The surface that the nanobody covered on the target, a phosphoesterase from the PVC group of bacteria, was made up of β-strands, a short helix and the loops around them. All structures and binding effects described here were predicted by computation, and none was measured in an experiment.

Target sequence: MASSGAALWRDGSPGTSQNRFSDFPDFGIARARRRGESGPMKVGILSDTHNHLRETRKALDALVQNGAQHLVHCGDVGEDVVDLISATCLEHGIEAHIAIGNCDRRPGEEAGFSPQPPKIVRAHAPAFVLAGKTCLAMHGDRPHPLGQALASGTFDYVFTGHTHAPADEHVGSTRLLNPGSAARSRLGPPSVALLDLATDEVAWLLL

Starting nanobody: QVQLQESGGGLVQAGGSLRLSCAASGNTYNLVVMGWYRQAPGKEREFVAAITVDGRARYADSVKGRFTISRDNAKNTVYLQMNSLKPEDTAVYYCASVGQGYWGQGTQVTVSS

Residues were numbered sequentially along each chain, without an antibody numbering scheme. Every mutation was in the nanobody. The starting design, which served as the first running best, could not be placed on the target with confidence.

Trial 1 made G99N in CDR3, where Gly99 had no reliable contacts to describe. The variant ranked lower than the start and was dropped. Its placement was also uncertain, so no contact could explain the difference.

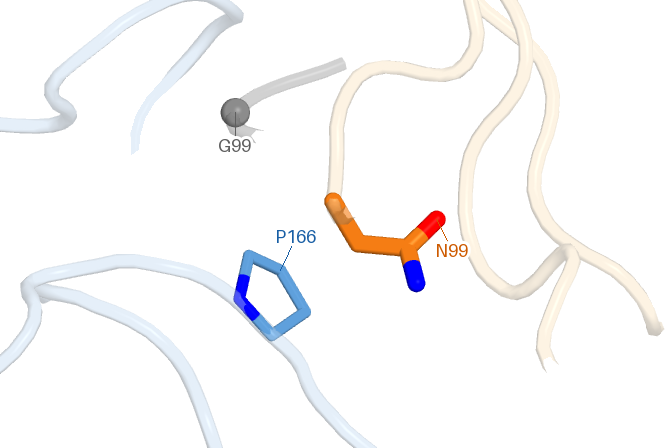
G99N near target Pro166, with the old binder overlaid on the new pose; close-ups show old side chains in gray, new ones in orange and target residues in blue. Here and below, any dashes link polar atoms that lie close in one sampled model; the description keeps to bonds found in a majority of the models.

Trial 2 made A96T at the base of CDR3, again with no dependable contacts for the old residue. This was predicted to strengthen binding and became the running best. Thr96 formed a hydrogen bond with Gln148 on the target's helix. Its hydroxyl, which alanine lacks, may have helped settle the nanobody in place.

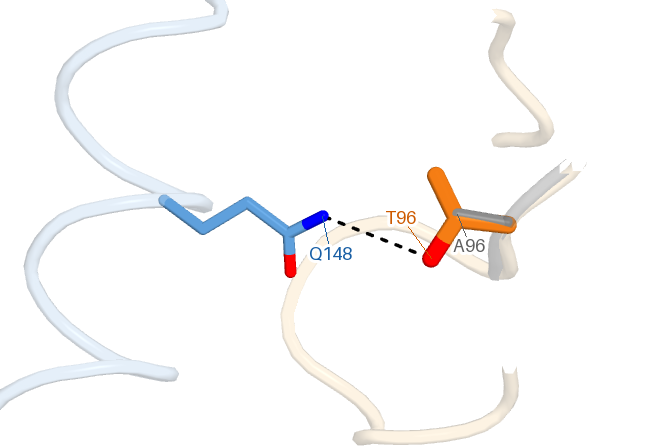
A96T beside target Gln148, with the old binder overlaid on the new pose.

Trial 3 made G101E in CDR3, where Gly101 had no persistent contact with the target. The variant ranked far higher and was carried forward. Glu101 formed a salt bridge with target Arg142, hydrogen-bonded to His124 and packed against Pro145. The pose shifted, and the nanobody's Arg58 lost its hold on target Ala151 and Ser152. A carboxylate reaching a basic patch probably more than repaid that loss.

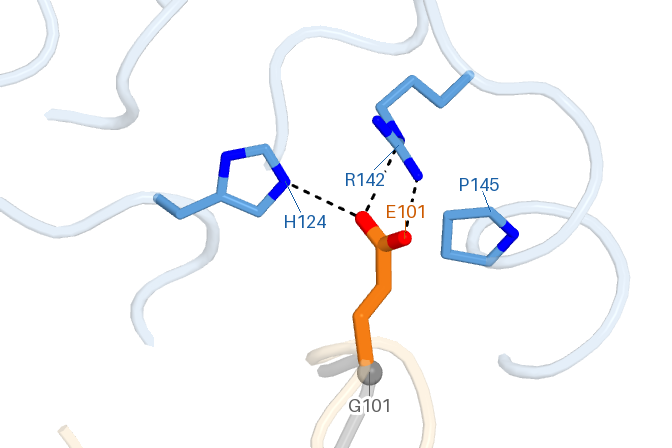
G101E with target His124, Arg142 and Pro145.

Trial 4 combined Y29N in CDR1 with R58Y in CDR2. Tyr29 had only grazed target Val121, while Arg58 had hydrogen-bonded to the backbone of target Gly153 and lain against Gly153 and Thr154. The pair was computed to be unfavorable and was not kept. Asn29 made no lasting contact, and Tyr58 retained only the packing on Thr154. In a shifted pose, the nanobody's Gln100 met target Ala127, but its Val98 and Gly99 lost target Gln148. The trial could not apportion the cost between the mutations.

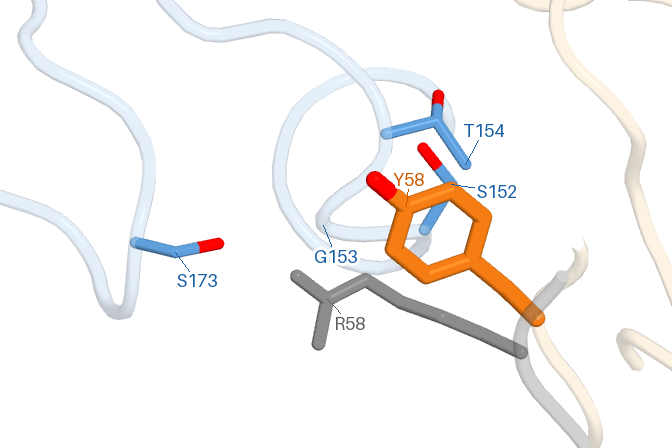
R58Y with target Ser152, Gly153, Thr154 and Ser173.

Trial 5 made S97K in CDR3, at a serine in slight contact with target Gln148. The result was a much poorer predicted binder that could no longer be placed reliably. A long, charged side chain may not have fitted where the loop approached the target.

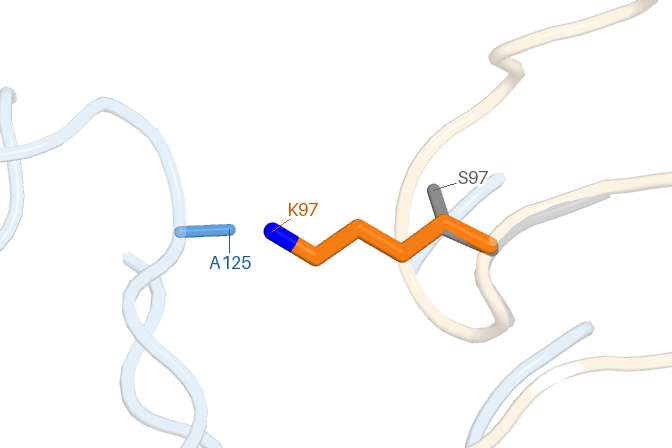
S97K near target Ala125, with the variant overlaid on the earlier pose.

Trial 6 paired Y29E with N30G in CDR1, where Tyr29 had brushed target Val121 and Asn30 had brushed target Ala127. The variant ranked higher and became the running best, joining these mutations to A96T and G101E. The pose shifted, yet Glu29 found no steady partner and Gly30 still only skimmed Ala127. These contacts did not explain the gain, and neither mutation could be credited alone.

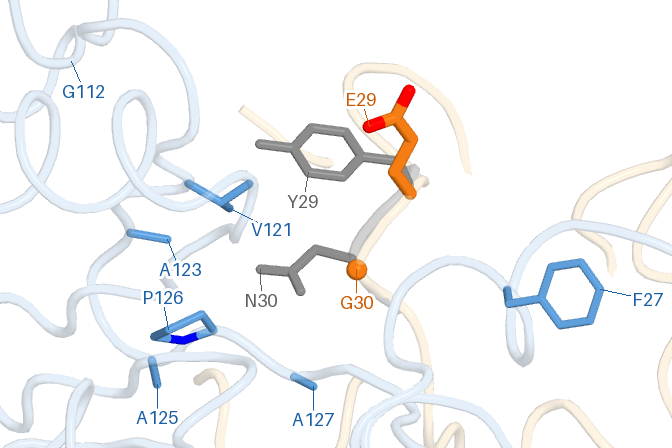
Y29E and N30G with target residues including Val121, Pro126 and Ala127.

Trial 7 made R58W. In the running best, Arg58 hydrogen-bonded to the backbones of target Ala151 and Ser152 and lay along Ser152, Gly153 and Thr154. The mutation was predicted to weaken binding. Trp58 packed only against Thr154, although the nanobody's Tyr37 gained a hydrogen bond to target Gln148. Backbone carbonyls at the end of a helix are good partners for arginine's flexible donor group, which a rigid ring probably could not replace.

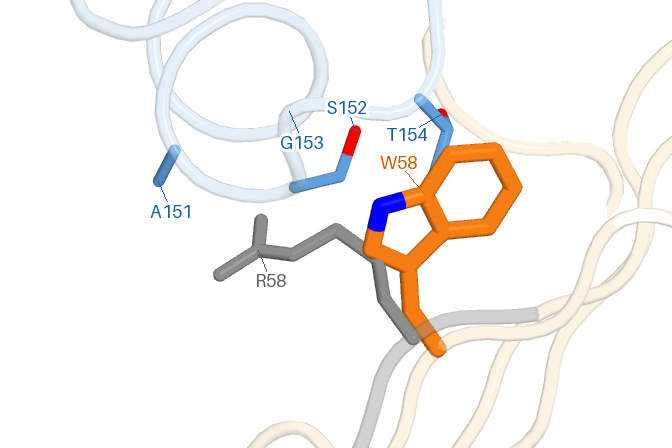
R58W with target Ala151, Ser152, Gly153 and Thr154.

Trial 8 made V53I in CDR2, where Val53 lightly touched target Val129. The ranking was essentially unchanged, and valine stayed. Ile53 made the same glancing contact, suggesting that an extra methyl group added little at this edge.

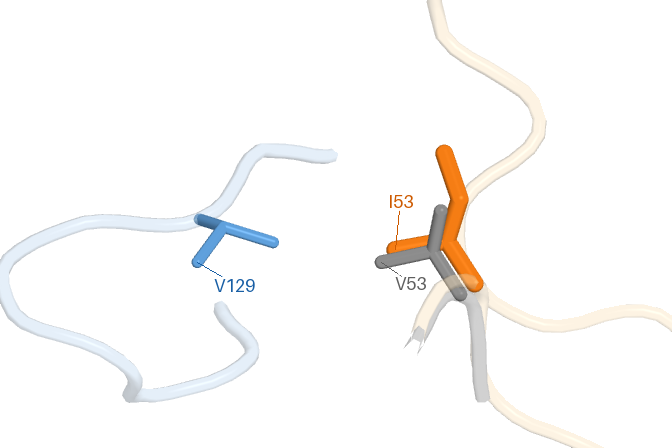
V53I beside target Val129.

Trial 9 made A50N in CDR2, at an alanine that just reached target Thr154. This was computed to be strongly unfavorable. Asn50 nevertheless hydrogen-bonded to the backbone of target Ser152 and packed against Thr154. Elsewhere, the nanobody's Gln100 gained packing on target Ala125 and Leu136, while its Tyr37 lost target Gln148. The contacts gave no clear account of so large a drop, though a bigger polar group may have been costly to bury here.

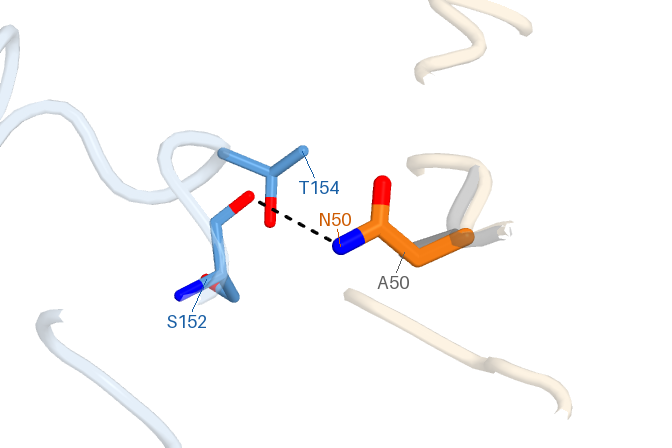
A50N with target Ser152 and Thr154.

Trial 10 combined R58Y with G99L. Arg58 had held the target from Ala151 to Thr154, and the backbone of Gly99 had hydrogen-bonded to target Gln148. The variant ranked far lower. No trustworthy pose emerged, so disruption at either site, or both, could have been responsible.

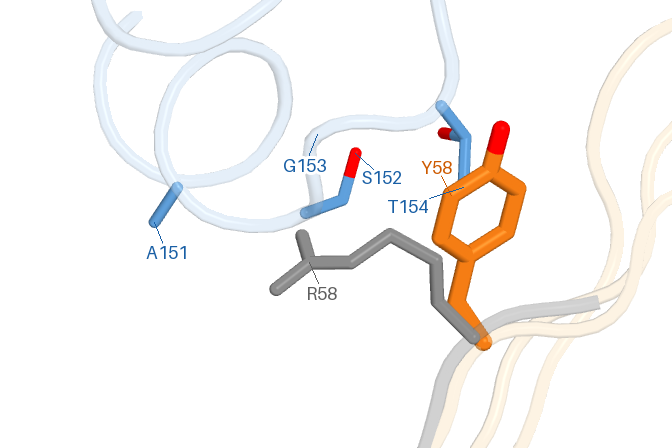
R58Y near target Ala151 to Thr154, with the variant overlaid on the earlier pose.

Trial 11 paired G30S in CDR1 with T52G in CDR2. Gly30 had skimmed target Ala127, and Thr52 had rested against target Thr134. Together they were predicted to weaken binding greatly. Ser30 kept the faint contact, whereas Gly52 had no steady one. Lost packing on the target's strand was a plausible cause, but an effect of Ser30 on the shape of CDR1 could not be excluded.

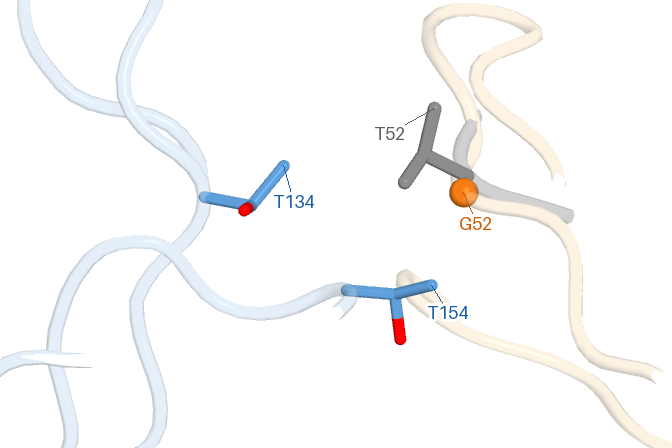
T52G with target Thr134 and Thr154.

Trial 12 made Q100A in CDR3, replacing a glutamine that hydrogen-bonded to the backbone of target Ala125. The variant was a far poorer predicted binder. Ala100 made no stable contact, and its neighbors suffered too: Val98 and Gly99 let go of target Gln148, and Glu101 lost its bond to target His124. Gln100 therefore seemed to hold the loop in position for other contacts.

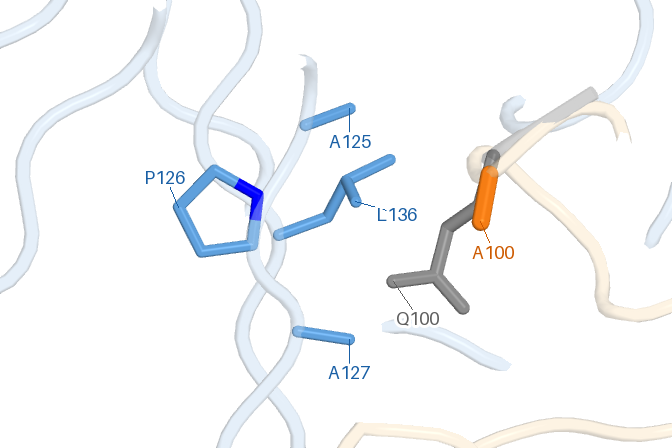
Q100A with target Ala125, Pro126, Ala127 and Leu136.

Trial 13 made E101L, at the glutamate that engaged target His124, Arg142 and Pro145. It ranked far below the running best. Leu101 still packed against Pro145 but could form neither the salt bridge nor the hydrogen bond. Together with trial 3, this suggested that the position owed its value mainly to the carboxylate.

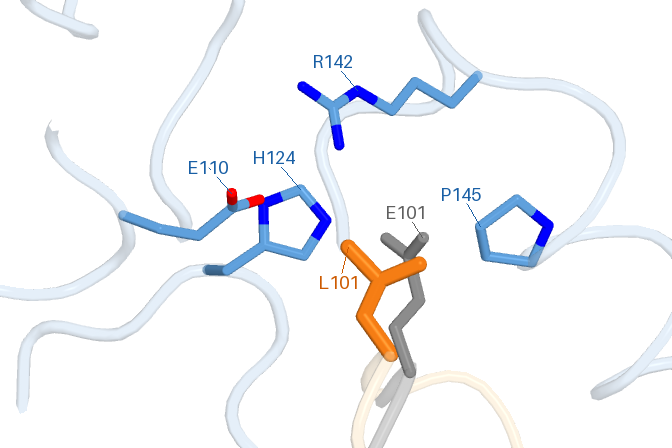
E101L with target Glu110, His124, Arg142 and Pro145.

Trial 14 combined V32F and V33S in CDR1. Val32 had packed against target Ala127, Phe128 and Thr134, and Val33 against target Thr154 and Phe155. The computed effect was strongly unfavorable. Phe32 touched Ala127, Val129, Thr134 and Phe155, while Ser33 hydrogen-bonded to Thr154 and stayed against Phe155. The nanobody's Arg58, Gln100 and Glu101 also gained contacts, but its Thr52 lost target Thr134. The compact valines may simply have fitted this largely nonpolar patch better, though their separate roles were not resolved.

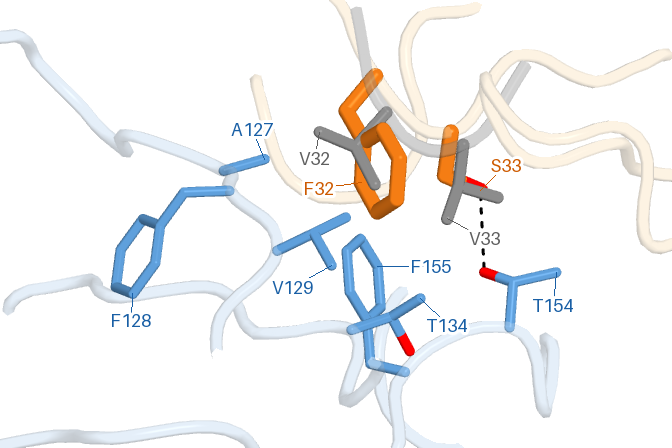
V32F and V33S with target residues including Ala127, Phe128, Thr134, Thr154 and Phe155.

Trial 15 made G99S, at the glycine whose backbone bonded to target Gln148. Binding was predicted to weaken sharply, and the pose became uncertain. Asparagine, leucine (alongside R58Y) and now even a small serine had all fared worse than glycine. The site probably lacked room for a side chain or needed a backbone shape that glycine adopts most easily.

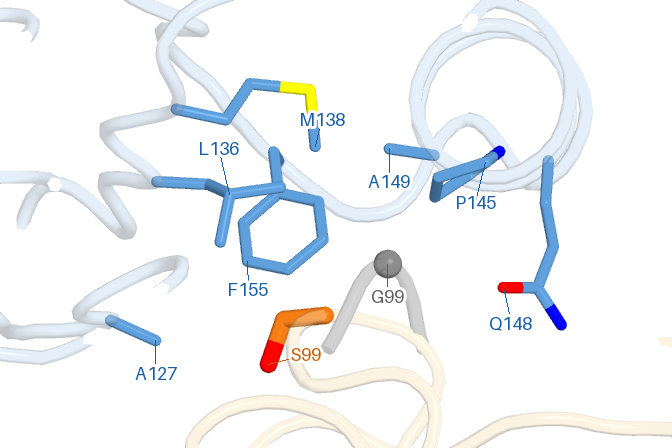
G99S near target Leu136, Met138, Gln148 and Phe155, with the variant overlaid on the earlier pose.

Trial 16 made R58Y alone, replacing the arginine bonded to the backbones of target Ala151 and Ser152. The variant ranked lower. Like tryptophan, Tyr58 kept only the packing on target Thr154, again pointing to the value of those hydrogen bonds. The drop was milder than in trial 10, implying that G99L had added to the damage there.

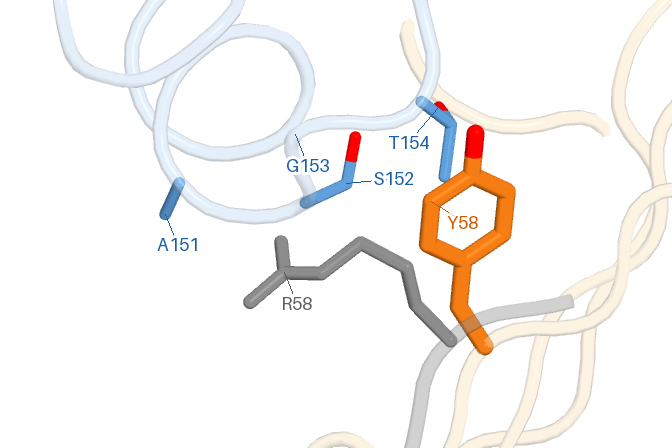
R58Y with target Ala151, Ser152, Gly153 and Thr154.

Trial 17 made V53F, at the valine that grazed target Val129. Predicted binding was about the same, and the running best was retained. Phe53 packed against target Val129 and Thr134 in a shifted pose. As with isoleucine, added nonpolar bulk brought no evident benefit.

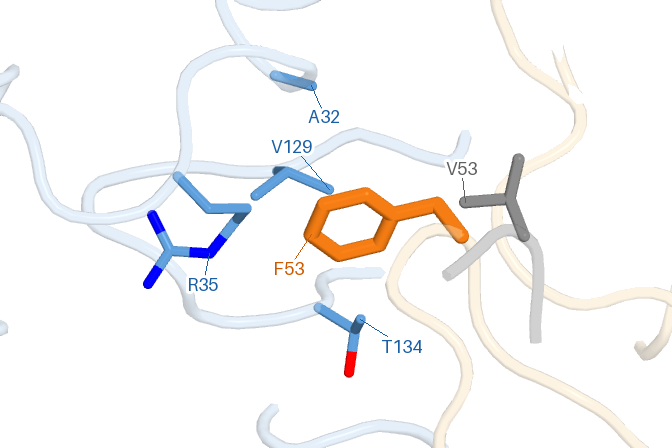
V53F with target residues including Val129 and Thr134.

The overall best was the design from trial 6, carrying Y29E, N30G, A96T and G101E. It ranked far higher than the start and had a confidently predicted interface.

Final nanobody: QVQLQESGGGLVQAGGSLRLSCAASGNTEGLVVMGWYRQAPGKEREFVAAITVDGRARYADSVKGRFTISRDNAKNTVYLQMNSLKPEDTAVYYCTSVGQEYWGQGTQVTVSS

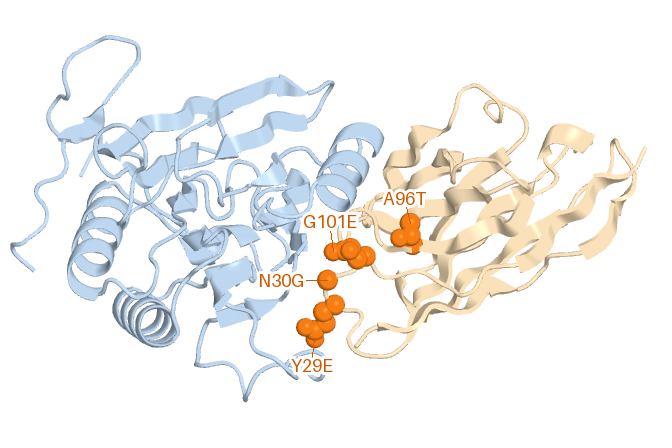
The final complex, with the target in pale blue, the nanobody in pale orange and the side chains that differ from the start as orange spheres.

Against this target, the predictions favored a CDR3 with an acidic Glu101 facing target Arg142 and His124, Gln100 bonding to the backbone of target Ala125, and Gly99 close to target Gln148. They favored Arg58 as a donor to the target backbone at Ala151 and Ser152. Compact side chains appeared to suit the strands and adjoining loop, with Val32, Val33 and Thr52 covering target Ala127, Phe128, Thr134, Thr154 and Phe155, though these were tested only in paired mutations. The nanobody's Tyr37 and Val98 also packed against target Gln148, and its Arg56 formed a salt bridge with target Asp156, but none of them was varied.

Thr96 and the Glu29–Gly30 pair were favored despite having no firm contact in the final interface, while position 53 accepted larger nonpolar residues without gain. The predictions argued against a side chain at nanobody position 99, lysine at 97, asparagine at 50, aromatic rings at 58, and removal of the polar groups at 100 or 101.